The target was a bacterial DUF2489 domain-containing protein, possibly represented by just one domain. Its site was a largely helical surface where acidic side chains mixed with aromatic ones.

Target sequence: MSDDAIKLATKLLESDEDYLDNVIGLWRIGNNKYEQCWDTEFHVFGVIESDTDHLPLKHVRANCSPEFLAKVDKELAETIEFYRAEVISACNTILNQLKNV

Starting binder, a 121-residue nanobody: EVQLVESGGGLVQPGRSLTLSCAASGFTVSYYVMTWYRQAPGKQRELVAFIQRFKINYADSVKGRFTISRDNAKNSIYLQMNSLRPEDTALYYCAAVPILSLGRKDAEEYWGQGTQVTVSS

Here is the predicted structure of the unmutated complex.
């Protein structure tokens, strides 16, 4: 597990800032480690990616209208709450594996 | 205790409309990927539409004619089928998979009994 996994998991536990970008980062790390994230400690990030592939990442938002951003940010807020317990659990599992307690 | 009950099928003329319903019990539909499938005699089952939270998808053959929807208060999903064609004749099934189980080898999938739609003159 790379230091990037520790960084991203810590960010998700500390705040919702850049939520999708952090989730996508962990999804990609899980796919690199296992070829696919399913049935691993990275599982939930794959579920979120599939559920949110229509939502803009940070670098895309500058090209979006305010009306569109208001709509997608409402969806994002509901999505964050929907997955919150599972994301916390996955992040803690990842950190526990890499920090050795 | 988990049940999916489809209804609303029937015999209709080409060009007409039907609304299928799938009532769920034993689980909350908003936590599941809810899918309509259909199977005509001698053919493989095919996906018609699914709804996953804010995401909706349709098979190309039904885009623009069919609309999936969800009513959380009634714990049900619907399939509005417009401009029906003889090729839409099939047994229509409702299916459910927990969103958090997507991609898992042991994901538990629930199925209804199906409701027959027959489109003919």

Numbering runs sequentially along each chain, without an antibody scheme. The target's helices supplied His43, Val47, Ser50, Asp51, Glu75, Glu78, Thr79, Phe82, Tyr83 and Glu86, and its loops added Trp38, Asp39, Asp53 and His54. The binder's CDR1 met Phe82 through Tyr31, its CDR2 spanned the regions around Asp51 and Glu78, and its CDR3 stretched from Phe82 to Asp39. Every structure and outcome here was computed, and binding was never measured.

## Trial 1: Proline at 54

The binder received proline in place of Phe54, a CDR2 residue that lay against the target's Glu75 and Glu78. Compared with the starting design, it showed a loss of predicted affinity. Proline reached only Glu75, suggesting that its small ring covered the glutamates' nonpolar stems less well. Phe54 stayed.

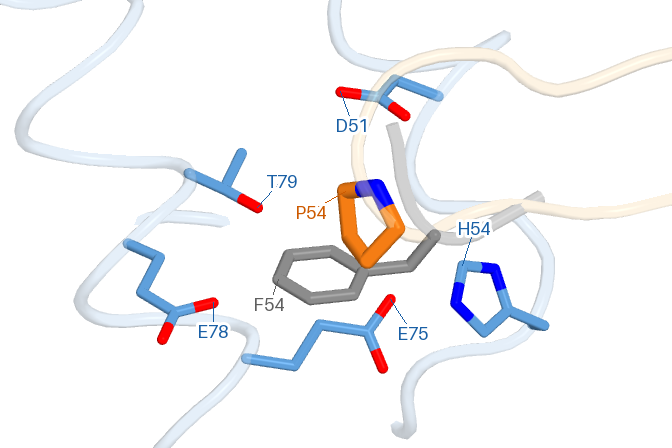
Proline (orange) in place of Phe54 (gray), with target residues including Glu75 and Glu78 in blue. The close-ups each come from a single predicted structure, whose polar contacts are dashed; a bond that most other predictions lack is treated as absent in the text.

## Trial 2: Tryptophan at 99

In CDR3, tryptophan was tried in place of Ile99, which rested on the target's Phe82 and Tyr83. The variant's predicted affinity sank far below that of the starting design. The binder could not be placed reliably, so no new contacts could be read. The indole may have been too bulky for the space beside those rings, and Ile99 was kept.

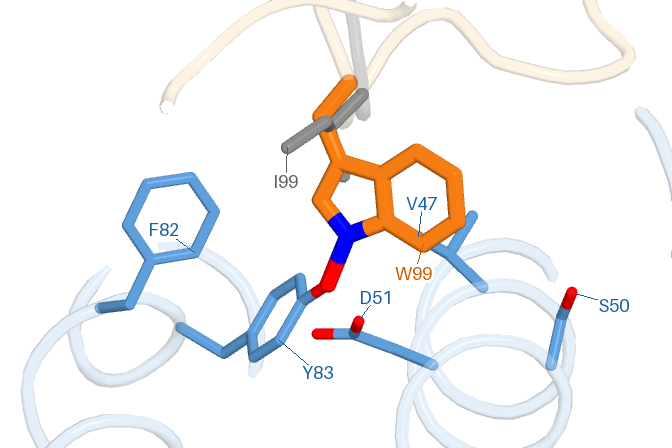
Tryptophan in place of Ile99, with target residues Val47, Phe82 and Tyr83.

## Trial 3: Valine at 103

This mutation put valine in place of Gly103, a CDR3 residue that only grazed the target's Trp38, Asp39 and His43. The consequence was weaker modelled binding. Valine met the target's Val44, Val47 and Glu86, but the binder's Leu102 lost Val47, and its Arg104 and Lys105 lost contacts with Asp39. Accommodating a side chain apparently shifted how the loop sat. Glycine remained.

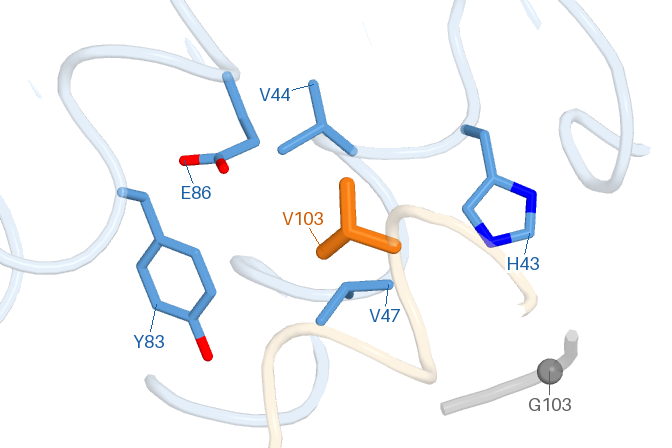
Valine in place of Gly103, with the old binder laid onto the new pose beside target residues Val44, Val47 and Glu86.

## Trial 4: Isoleucine at 102

Isoleucine went in place of Leu102, a CDR3 residue that touched the target's Val47 and hydrogen-bonded through its backbone to His43. In silico, the mutation raised affinity. Isoleucine preserved both contacts and also reached the target's Trp38. A subtly better hydrophobic fit may have helped, though the added contact was not necessarily the cause. This became the best design so far.

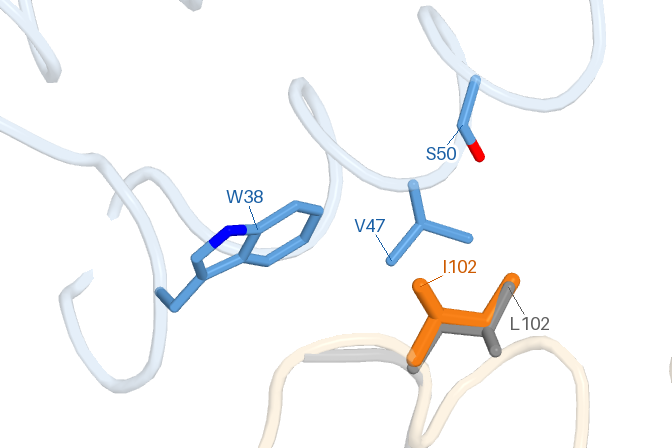
Isoleucine in place of Leu102, with target residues Trp38, Val47 and Ser50.

## Trial 5: Proline at 105

The backbone of the binder's Lys105, in CDR3, hydrogen-bonded to the target's Asp39. With proline in place of Lys105, the binder was expected to bind less well than the best design so far.

Proline, which has no amide hydrogen to donate, lost that bond and leaned on the target's Trp38. The binder's Arg104 also engaged Trp38, its Ile102 left Trp38 and Val47, and its Gln52 switched a hydrogen bond from Ser50 to Asp51. The missing backbone bond and rearranged loop probably accounted for the loss. Lys105 stayed.

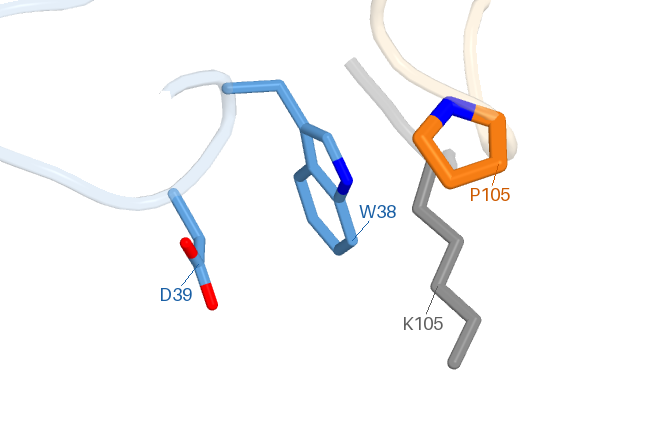
Proline in place of Lys105, with target residues Trp38 and Asp39.

## Trial 6: Aspartate at 103

Aspartate was introduced in place of Gly103, which brushed the target's Trp38, Asp39 and His43. Against the best design so far, this binder lost predicted affinity. Aspartate settled against Trp38, while the binder's Ile102 lost that contact and Gln52 lost its hydrogen bond to the target's Ser50. Negative charge may have suited this acidic site poorly, but valine's result suggested a broader difficulty in fitting a side chain here. Glycine was retained.

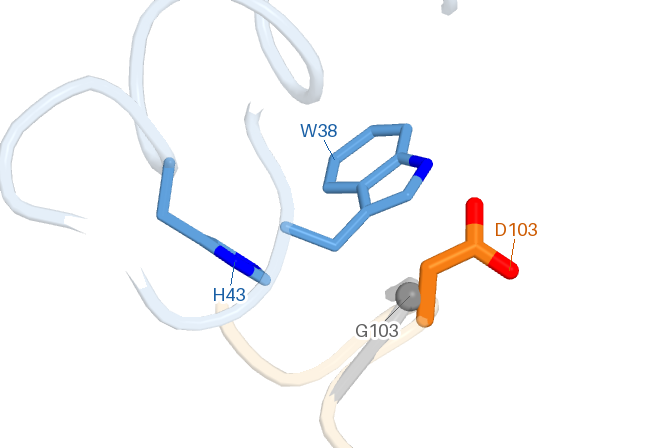
Aspartate in place of Gly103, with target residues Trp38 and His43.

## Trial 7: Methionine at 99

The binder carried methionine in place of Ile99, its CDR3 contact with the target's Phe82 and Tyr83. Computed affinity fell below that of the best design so far.

Methionine still touched both rings. However, the binder's Arg53 exchanged its packing and hydrogen bond with Thr79 for contact with Tyr83, and its Ile102 lost Trp38. Together with the tryptophan result, this suggested that compact isoleucine fitted best among its neighbours, and it stayed.

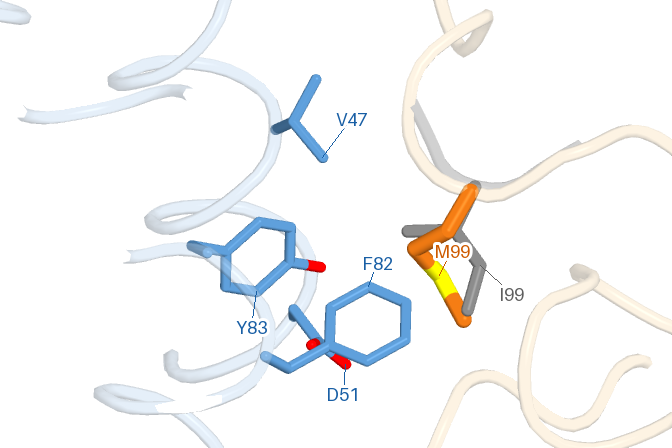
Methionine in place of Ile99, with target residues Phe82 and Tyr83.

## Trial 8: Tryptophan at 54

Here the mutation was tryptophan in place of Phe54, the CDR2 ring lying along the target's Glu75 and Glu78. Predicted binding worsened relative to the best design so far. Tryptophan touched the same two glutamates, so the contacts did not explain the decline. Phenylalanine, perhaps a better size than either replacement, was kept.

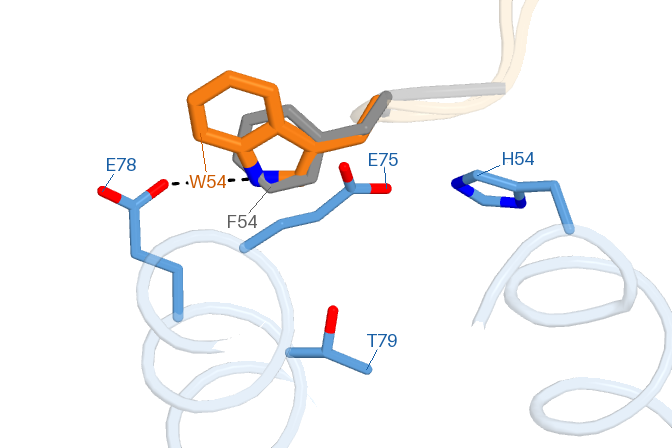
Tryptophan in place of Phe54, with target residues Glu75 and Glu78.

## Trial 9: Methionine at 52

Methionine was tried in place of Gln52, a CDR2 residue that hydrogen-bonded to the target's Ser50 and sat against Asp51. The calculation pointed to higher affinity than in the best design so far.

Methionine kept the Asp51 contact without the hydrogen bond, and the binder's Ile102 lost Trp38. Neither interaction was therefore indispensable, but the contacts did not explain the gain. A flexible nonpolar chain may have been cheaper to bury than an amide. Met52 joined Ile102 in the new best design so far.

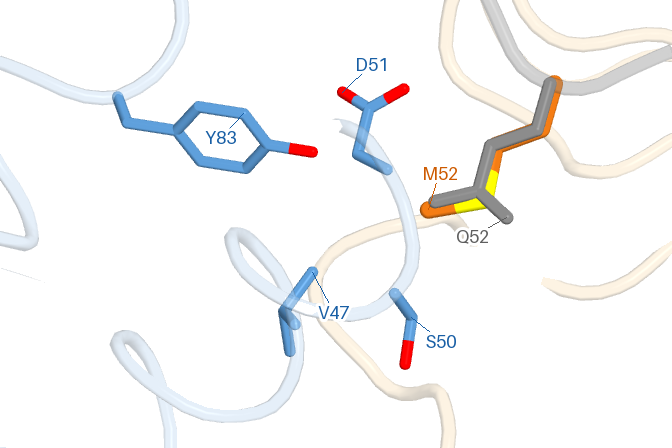
Methionine in place of Gln52, with target residues Val47, Ser50, Asp51 and Tyr83.

## Trial 10: Tyrosine at 104

In CDR3, Arg104 lay against the target's Asp39 and His43 and formed a salt bridge with Asp39. With tyrosine in place of Arg104, the binder was expected to bind about as well as the best design so far.

Tyrosine touched both residues without the salt bridge. The binder's Lys105 lost its backbone bond to Asp39, but its Asp106 no longer sat close to that like charge. Lost attraction and relieved repulsion may have cancelled. Arg104 remained.

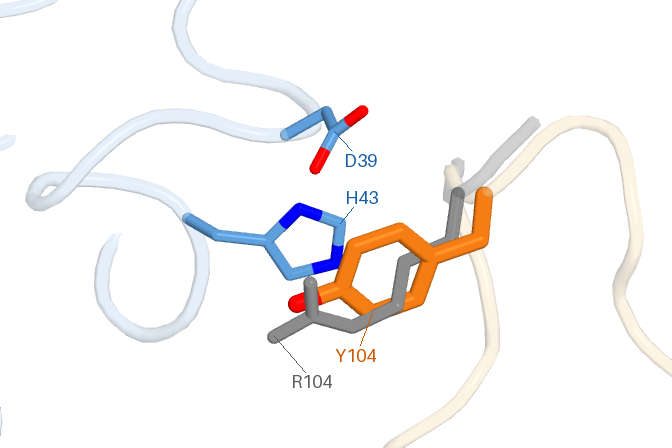
Tyrosine in place of Arg104, with target residues Asp39 and His43.

## Trial 11: Glycine at 100

Glycine went in place of Leu100, a CDR3 residue nestled against the target's Tyr83 and Glu86. Compared with the best design so far, the binder showed a large loss of predicted affinity. No dependable bound arrangement emerged. Removing the side chain probably took away important hydrophobic packing and may also have loosened the loop. Leu100 stayed.

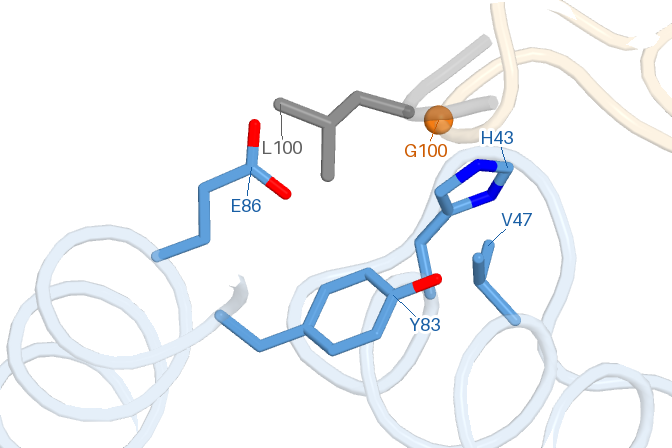
Glycine in place of Leu100, with target residues His43, Val47, Tyr83 and Glu86.

## Trial 12: Proline at 54 alongside Met52

Proline in place of Phe54 was tried again, now with Met52 and Ile102 present and the phenyl ring still on the target's Glu75 and Glu78. The variant's modelled affinity dropped below that of the best design so far. Proline again touched only Glu75, and the binder's Arg53 lost its hydrogen bond to the Glu78 backbone. The preference for phenylalanine, likely a matter of shape, held in both backgrounds, and Phe54 was kept.

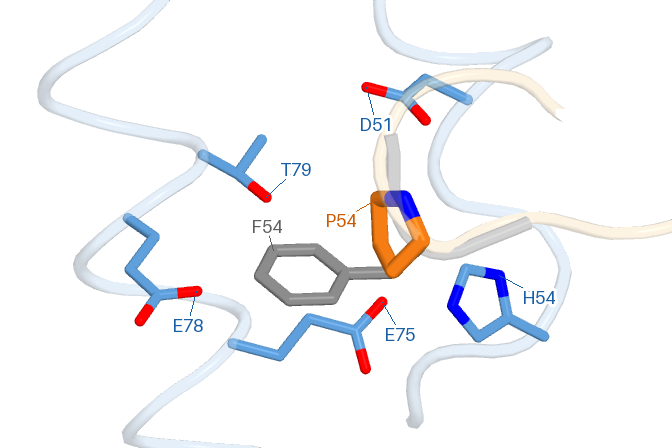
Proline in place of Phe54, with target residues Glu75, Glu78 and Thr79.

## Trial 13: Methionine at 102

This trial put methionine in place of Ile102, which touched the target's Val47 and made a backbone hydrogen bond to His43. Predicted binding held near that of the best design so far.

Methionine retained both interactions. In CDR2, Met52 gained contact with the target's Ser50, Arg53 gained a backbone bond to Asp51 but stopped packing against Thr79, and Lys55 traded its bond to the Ser50 backbone for contact with Asp51. These exchanges seemed to balance, and Ile102 stayed.

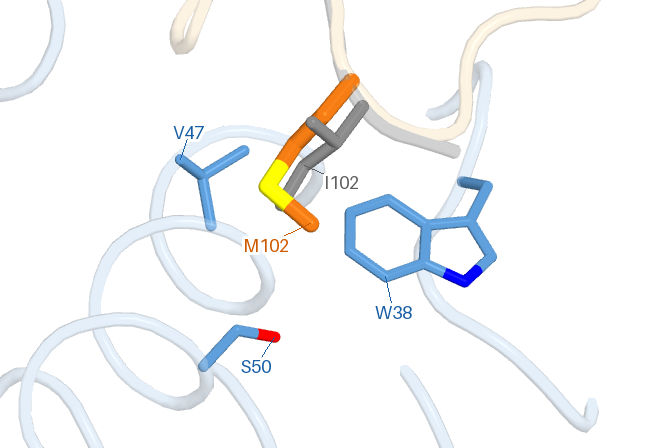
Methionine in place of Ile102, with target residues Trp38, Val47 and Ser50.

## Trial 14: Glycine at 30

In CDR1, glycine was tried in place of Ser30, which only skimmed the target's Phe82. In silico, affinity was essentially unchanged from the best design so far. Glycine made the same marginal contact, suggesting that the serine hydroxyl contributed little. The mutation was not carried forward.

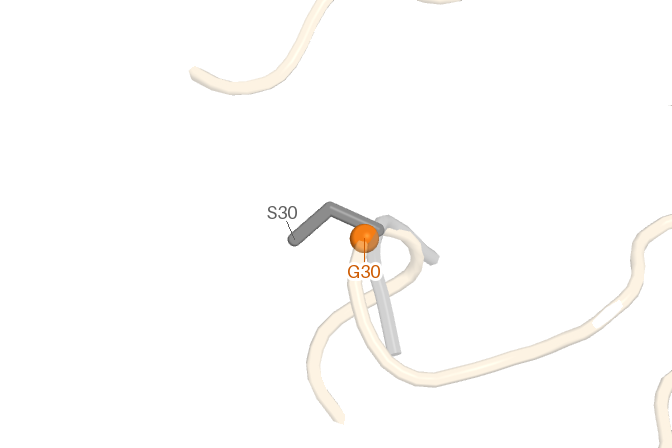
Glycine in place of Ser30, with no target residue near enough to be drawn.

## Trial 15: Valine at 102

The binder's Ile102 met the target's Val47 with its side chain and His43 with its backbone. With valine in place of Ile102, expected binding was about the same as for the best design so far. The shorter side chain lost Val47, but the backbone hydrogen bond survived. That bond may have mattered more than reach, although it could not explain why leucine, which also made it, had trailed isoleucine. Ile102 was retained.

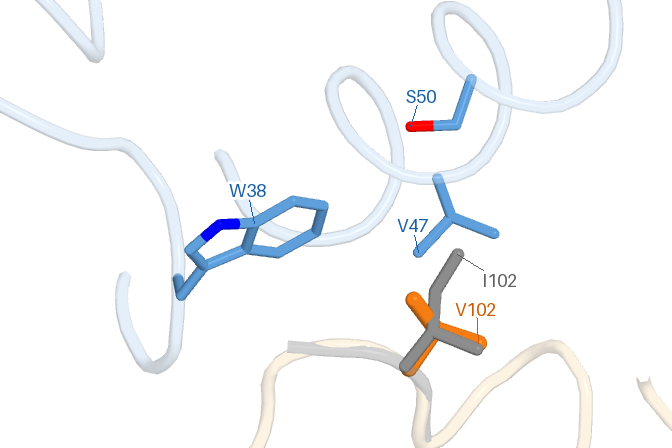
Valine in place of Ile102, with target residues Trp38, Val47 and Ser50.

## Trial 16: Asparagine at 100

Asparagine was introduced in place of Leu100, the CDR3 partner of the target's Tyr83 and Glu86. Relative to the best design so far, predicted affinity fell sharply.

Asparagine touched and hydrogen-bonded to Glu86 and made a backbone bond to the target's His43, but it lost Tyr83. As with glycine, the likely cost was lost hydrophobic packing, which the added hydrogen bonds did not repay. Leucine remained.

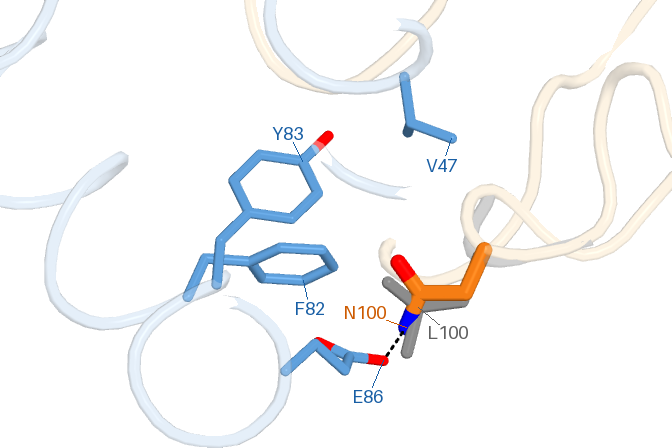
Asparagine in place of Leu100, with target residues Tyr83 and Glu86.

## Trial 17: Phenylalanine at 53

Phenylalanine went in place of Arg53. This CDR2 arginine lay across the target's Asp51, Thr79 and Phe82, formed a salt bridge with Asp51, and hydrogen-bonded to Thr79 and the Glu78 backbone. The variant's computed affinity sank below that of the best design so far.

The ring contacted Glu78, Thr79 and Phe82, and binder positions 53 to 55 all gained backbone bonds to Asp51. The binder's Met52 reached Ser50, while its Lys55 lost the bond to that residue's backbone. The new contacts apparently could not replace arginine's charge pairing and side-chain hydrogen bonds. Arg53 stayed.

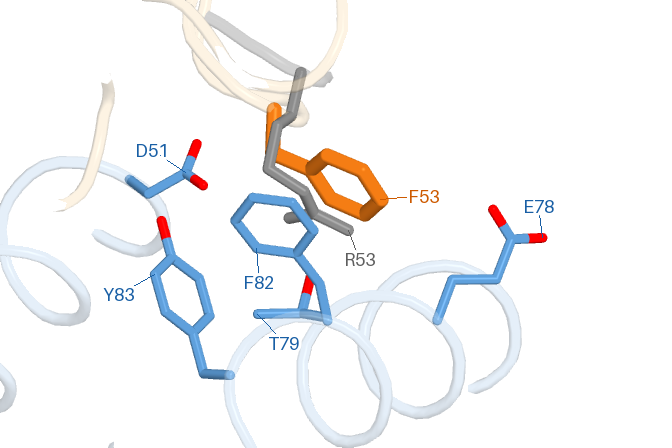
Phenylalanine in place of Arg53, with target residues Asp51, Glu78, Thr79 and Phe82.

## The resulting design and the target's preferences

The best design overall carried methionine in place of Gln52 and isoleucine in place of Leu102. It was predicted to bind better than the starting nanobody, with moderate confidence in the modelled interface.

Final sequence: EVQLVESGGGLVQPGRSLTLSCAASGFTVSYYVMTWYRQAPGKQRELVAFIMRFKINYADSVKGRFTISRDNAKNSIYLQMNSLRPEDTALYYCAAVPILSIGRKDAEEYWGQGTQVTVSS

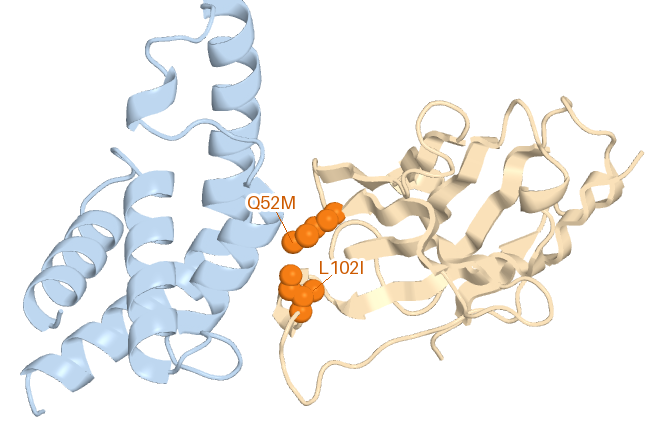
The whole final complex, with the target in pale blue, the binder in pale orange, and the changed side chains Met52 and Ile102 as orange spheres.

The predictions favored an interface carried by CDR2 and CDR3, with the binder's Ile99 and Leu100 covering the target's Phe82 and Tyr83 region. Medium-sized aliphatic side chains suited this patch. The largest predicted losses came from tryptophan at 99 and from glycine or asparagine at 100, and even methionine at 99 was unfavorable.

In CDR2, they favored methionine over glutamine at 52, arginine at 53 to pair with the target's Asp51, and phenylalanine over proline or tryptophan at 54. The binder's Lys55, paired with Asp53, and Tyr31, resting on Phe82, were never varied.

Elsewhere in CDR3, the predictions accepted isoleucine, methionine or valine at 102, each keeping the backbone bond to the target's His43. They favored leaving glycine at 103 and avoiding proline at 105, while tolerating tyrosine at 104. Above all, they favored preserving the hydrophobic packing and the Arg53 interactions, since extra hydrogen bonds nearby compensated for the loss of neither.